A phenylalanine on a helix of the target, a Peptidase M48 domain-containing protein, sat beside a strand with a free edge, and a 64-residue minibinder was modelled against both. Every structure and binding verdict here was a computed prediction, not a measurement.

Target sequence: MENLISYLLNYTFDRGVSYALVDNAKDTDPSVSFTDSKRMVINLNWKNKKELPFIIGHEIGHFANGDSGKFYYRNFNTPVEHQADLYSLNLIFDYATRQYDCFNEPSEFMQAYGIPVRMYDDVVELFRKHNDLLF

Starting binder sequence: MAKIIIFFKKGDSNYEAITYKNKDEKDDDGNPLFLIEIYYDGELVDTKKAKSISEVLKKVKEFQ

In the starting model, binder residues A2, I4, K21, F34 and I53 gathered around target F13. The binder's first strand paired with the target's strand, with K3, I5 and F7 making backbone hydrogen bonds to target Y19 and L21. Each step was applied to the working design, meaning the best one up to that point.

Step 1, I53Q, seemed in the model to disfavor complex formation relative to the starting design. On the binder's helix, isoleucine had rested against target L9, N10 and F13. Glutamine formed hydrogen bonds to target N10 and Y19 and still met F13, but lost L9. The new polar contacts apparently did not repay the loss of hydrophobic packing, and I53 stayed.

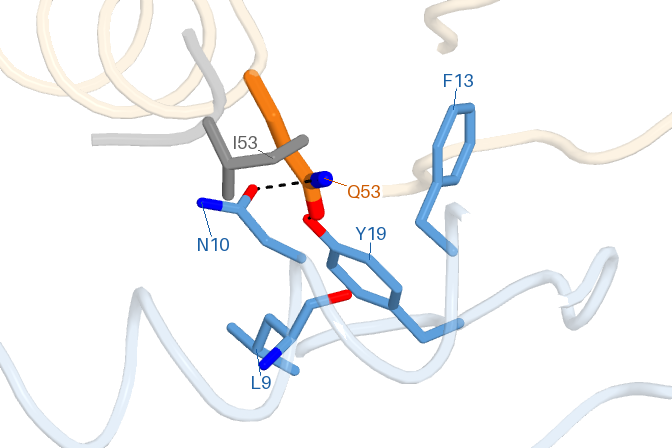
Binder substitution I53Q, with the old side chain in gray, the new one in orange and target L9, N10, F13 and Y19 in blue. Throughout, dashed lines are the polar contacts of just the one model drawn; the text follows the consensus of the predictions, so the two can differ.

In step 2, F34Y was predicted to be strongly detrimental to binding. Both rings, projecting from the binder's third strand, lay against target F13, so the contacts did not explain the drop. One possibility was that the added hydroxyl was buried without a partner. F34 was retained.

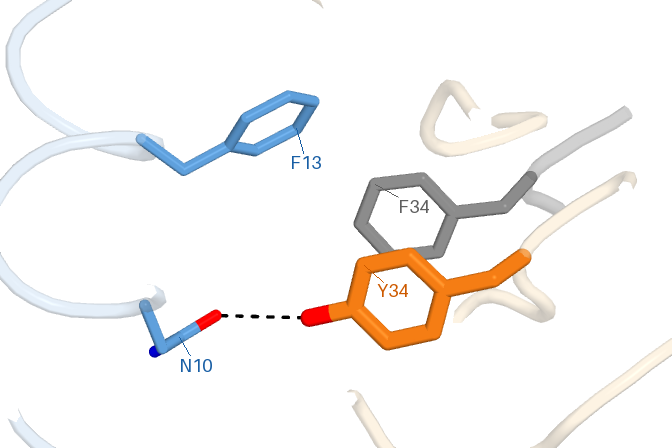
Binder substitution F34Y beside target N10 and F13.

Step 3 combined K3P, F7L and K21R, and the computed outcome was a large loss of binding. Binder K3 and F7 had paired with the target strand, and second-strand K21 had touched target F13, but the variant could not be placed reliably. Proline lacks an amide hydrogen and may have broken the pairing, although this step could not assign blame. The set was dropped.

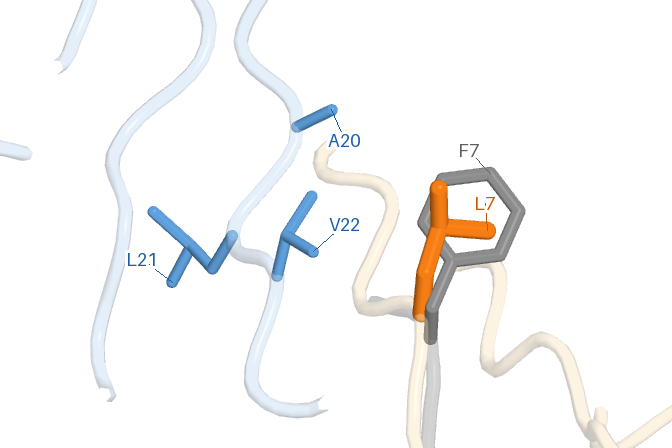
Binder substitution F7L beside target A20, L21 and V22.

With A2M made in step 4, recognition of the target was expected to continue essentially unaltered. Methionine in this loop met target F13 and G16, just as alanine had. Hydrogen bonds appeared elsewhere, from the binder's F7 backbone to target D23 and from binder N14 to target N24, but brought no clear benefit. The substitution was not kept.

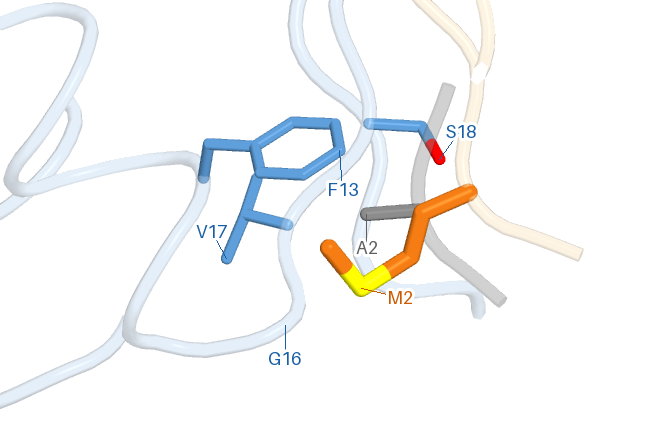
Binder substitution A2M near target F13, G16, V17 and S18.

Relative to the working design, K9N in step 5 was modelled as favoring complex formation. The first-strand lysine had held no stable contact, whereas asparagine lay against target N24 and hydrogen-bonded to it. The binder's F7 backbone and Q64 also gained bonds to target D23. A short amide probably suited this polar loop and helped extend the pairing. K9N was carried forward.

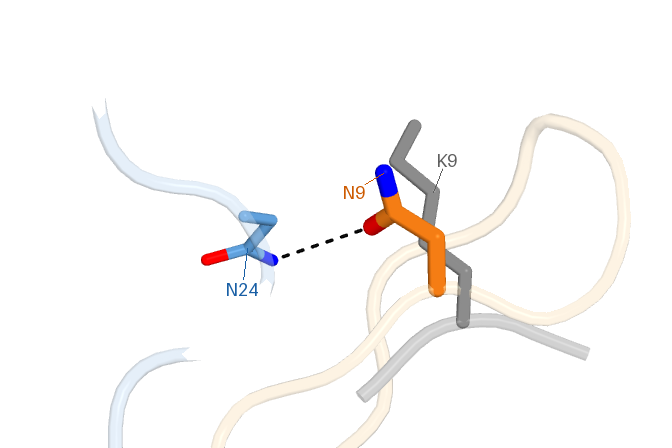
Binder substitution K9N beside target N24.

Applied in step 6, A2P was predicted to benefit binding. Proline kept alanine's contacts with target F13 and G16, so no new partner accounted for the gain. Its ring may have stiffened the loop leading into the paired strand, which neither alanine nor methionine could do. A2P joined the working design.

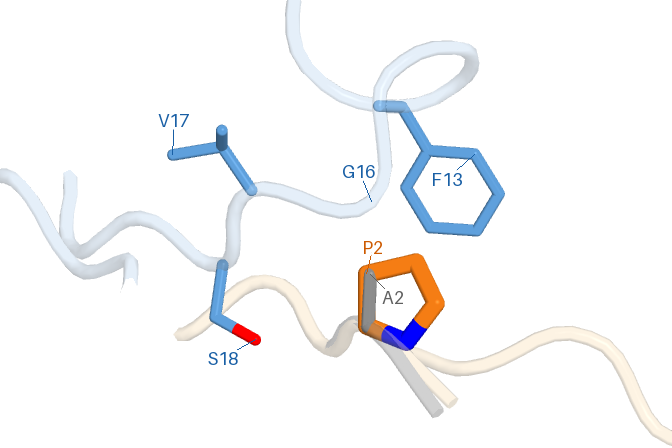
Binder substitution A2P near target F13, G16, V17 and S18.

The computed outcome of K3Y, step 7, was no real change in binding. Tyrosine preserved the backbone hydrogen bonds to target S18 and Y19 and added packing against S18. That extra contact seemed worth little alone, and lysine remained.

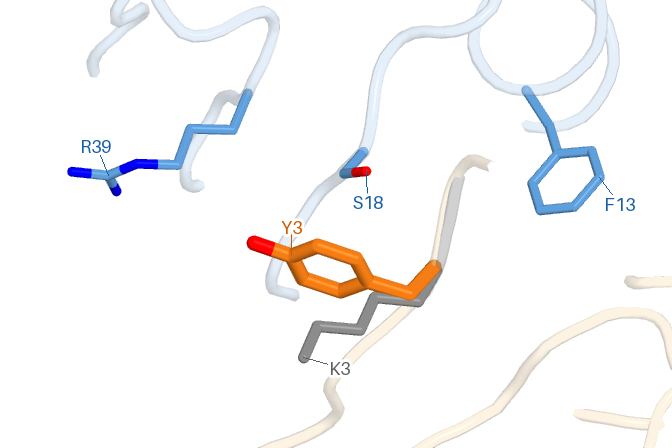
Binder substitution K3Y with target F13, S18 and R39.

When F7L was made by itself in step 8, predicted recognition stayed about level. Leucine kept the backbone bonds to target L21 and D23 and the contact with V22, but no longer reached A20. Binder S54 meanwhile gained a hydrogen bond to target S6. The aromatic ring looked dispensable, which cast suspicion on the other substitutions of step 3, although the background had since changed. The working design was left as it was.

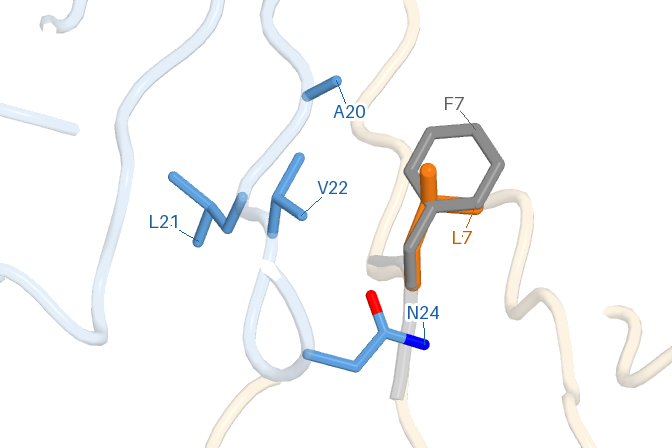
Binder substitution F7L with target A20, L21, V22 and N24.

Step 9 brought K3Y, F7L and T19I together, and in the model they favored complex formation over the working design. Binder Y3 again added packing on target S18, and L7 met target V22 while giving up A20, both with their backbone bonds intact. Position 19, on the binder's second strand, had no lasting target contact as either residue. Isoleucine may have steadied the binder's sheet, or small effects may have added up, since T19I was not tested alone. All three were carried forward.

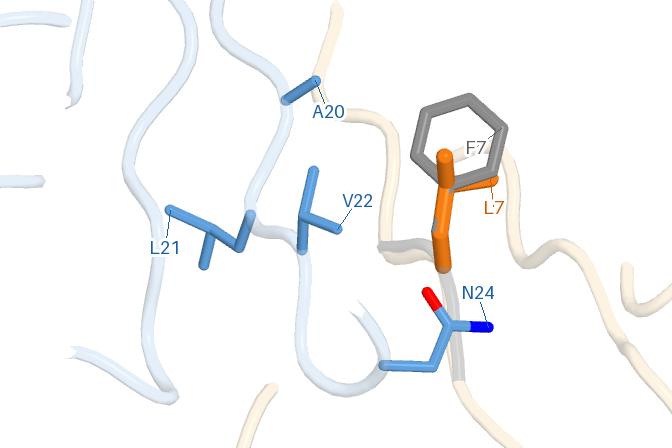
Binder substitution F7L from step 9, with target A20, L21, V22 and N24.

In step 10, P2F was predicted to be highly detrimental to binding. Phenylalanine still touched target F13 and G16, but binder I53 lost its contact with target F13. The bulky ring may have disturbed that cluster in a way that flexible methionine had not, while also giving up proline's rigidity. P2 stayed.

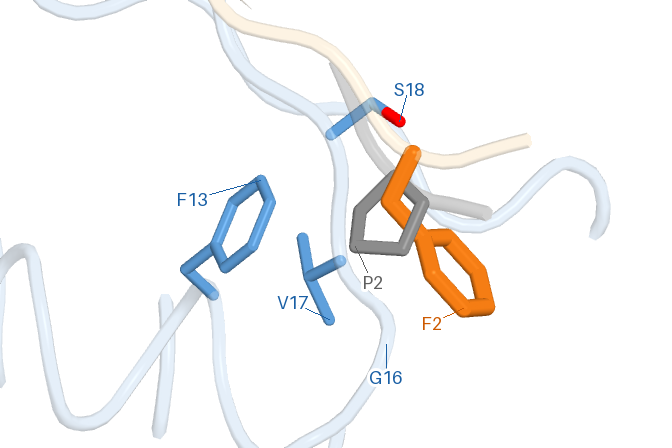
Binder substitution P2F near target F13, G16, V17 and S18.

For step 11, I53Y, the modelled result was a large loss of binding. Tyrosine hydrogen-bonded to target N10 and remained against N10 and F13, but lost L9, as glutamine had. Both results suggested that this patch of target helix valued a snug aliphatic fit above an added hydrogen bond. Isoleucine was kept.

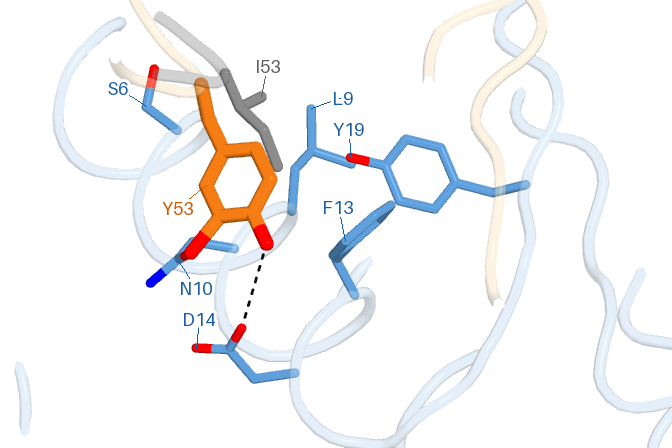
Binder substitution I53Y with target S6, L9, N10, F13, D14 and Y19.

With M1P, K51R and S54A made in step 12, recognition was expected to remain much the same. Proline at the binder's N-terminus only grazed target S18, and loop position 51 had no persistent contact before or after. On the binder's helix, alanine brushed target S6 as lightly as serine had. Such marginal contacts probably mattered little, and none of the three was adopted.

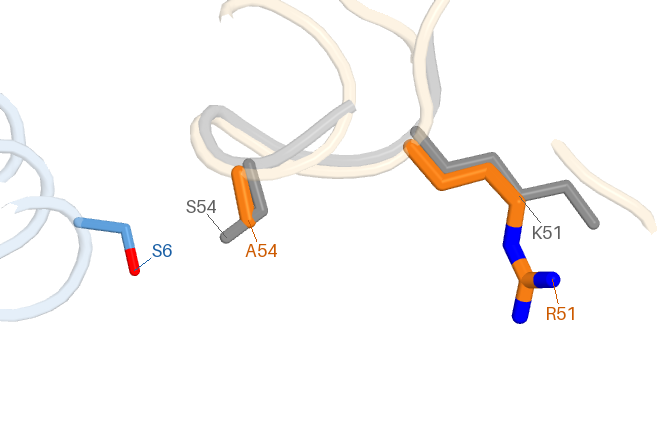
Binder substitutions S54A and K51R with target S6.

Compared with the working design, S13E in step 13 seemed to leave modelled complex formation unaffected. Neither serine nor glutamate at this second-strand position engaged the target, so the new charge had no evident partner there. It was set aside.

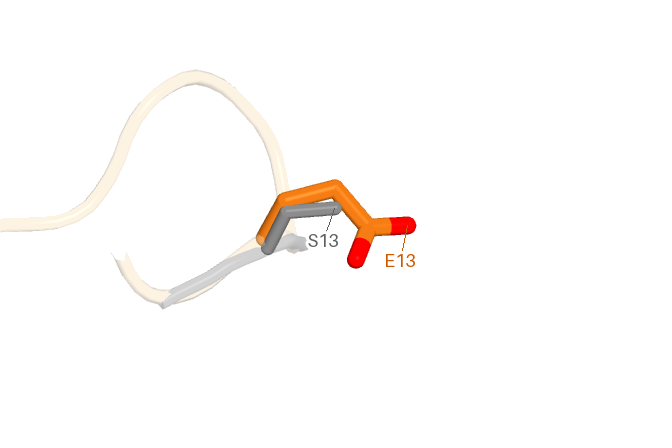
Binder substitution S13E, with no target residue near enough to draw.

T47I, applied in step 14, was predicted to be neutral for binding. Both side chains are beta-branched and suit a strand, and from the binder's fourth strand neither held a contact with the target. Threonine remained.

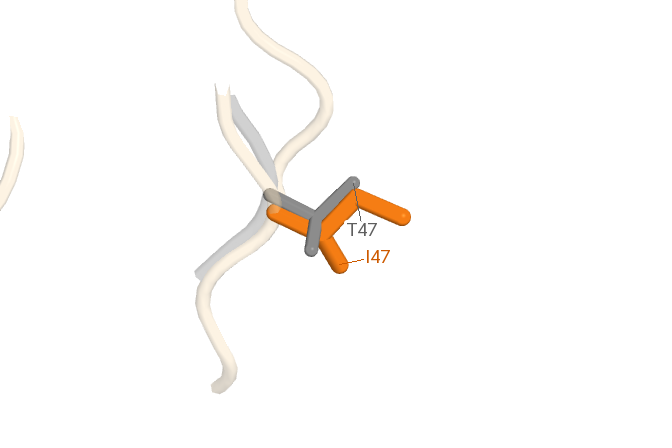
Binder substitution T47I, with no target residue within drawing range.

Step 15 combined F8D, N9F and I53H, and the predicted outcome was a severe loss of binding. Binder F8 had skimmed target D23 and N24, N9 had bonded to target N24, and I53 had sat against the target helix. The variant gave no trustworthy arrangement to compare. Losing the amide, putting a charge in the strand and replacing the aliphatic side chain were all plausible causes, but could not be separated. The set was discarded.

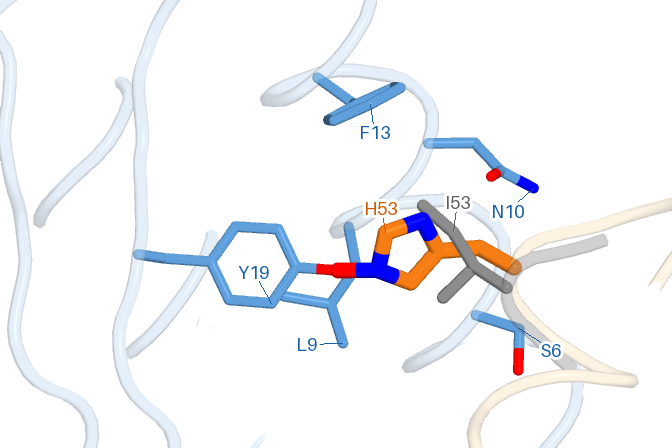
Binder substitution I53H with target S6, L9, N10, F13 and Y19.

After E25S in step 16, computed recognition continued about as before. This binder loop position had no steady hold on the target with or without its charge, which probably explained the indifference. Glutamate was retained.

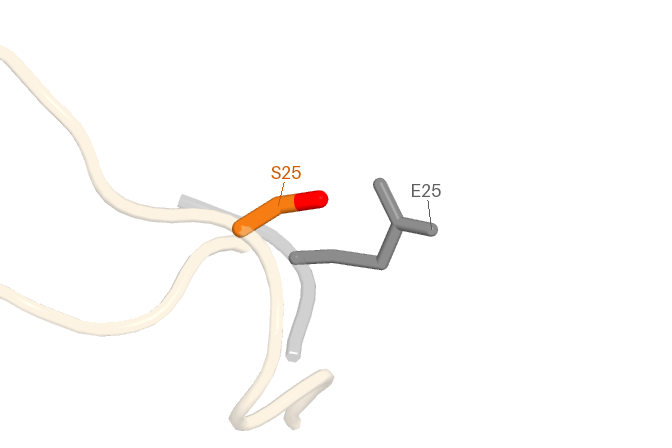
Binder substitution E25S, with no target residue close enough to show.

Relative to the working design, K23P in step 17 appeared to leave predicted complex formation unchanged. Neither residue made a stable target contact, and the binder loop seemed to tolerate proline without profiting from it. The substitution was not taken up.

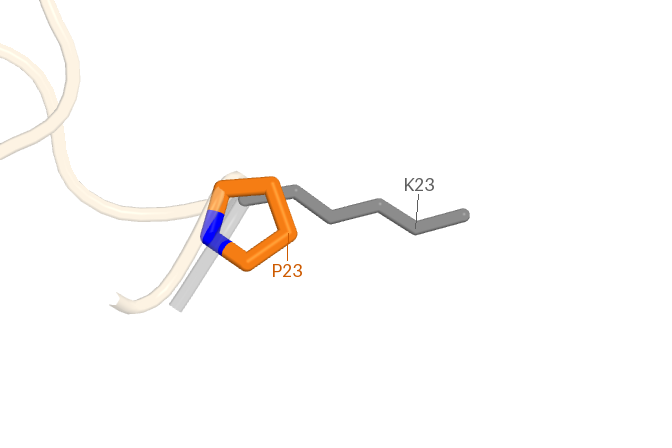
Binder substitution K23P, with no target residue near enough to appear.

The best design overall was the one from step 9, carrying A2P, K3Y, F7L, K9N and T19I. It was predicted to bind far better than the starting design, and its interface was modelled with confidence.

Final binder sequence: MPYIIILFNKGDSNYEAIIYKNKDEKDDDGNPLFLIEIYYDGELVDTKKAKSISEVLKKVKEFQ

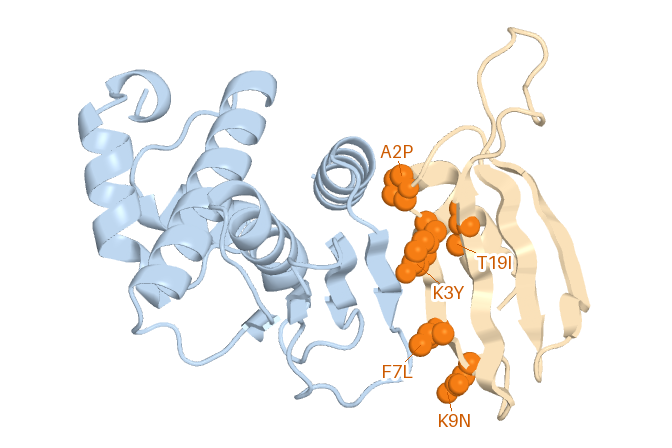
The whole final complex, with the target in pale blue, the binder in pale orange and the side chains that differ from the start as orange spheres.

Taken together, the predictions favored a binder strand whose backbone paired with target Y19, L21 and D23 through positions 3, 5 and 7. Along it, hydrophobic I4, I5, I6 and L7 covered target Y19, A20, L21 and V22, and a short amide at binder position 9 met target N24. Binder position 3 accepted lysine or tyrosine and position 7 phenylalanine or leucine, with the tyrosine and leucine showing a gain only when combined with each other and T19I.

Around target F13, the models favored a close-fitting cluster of proline at binder position 2, phenylalanine at 34 and isoleucine at 53, alongside I4 and K21. They argued against an aromatic ring at 2, an added hydroxyl at 34, and trading the contact between position 53 and target L9 for hydrogen bonds. Proline within the paired strand remained suspect, though it was never isolated, and single substitutions away from the interface offered no predicted gain.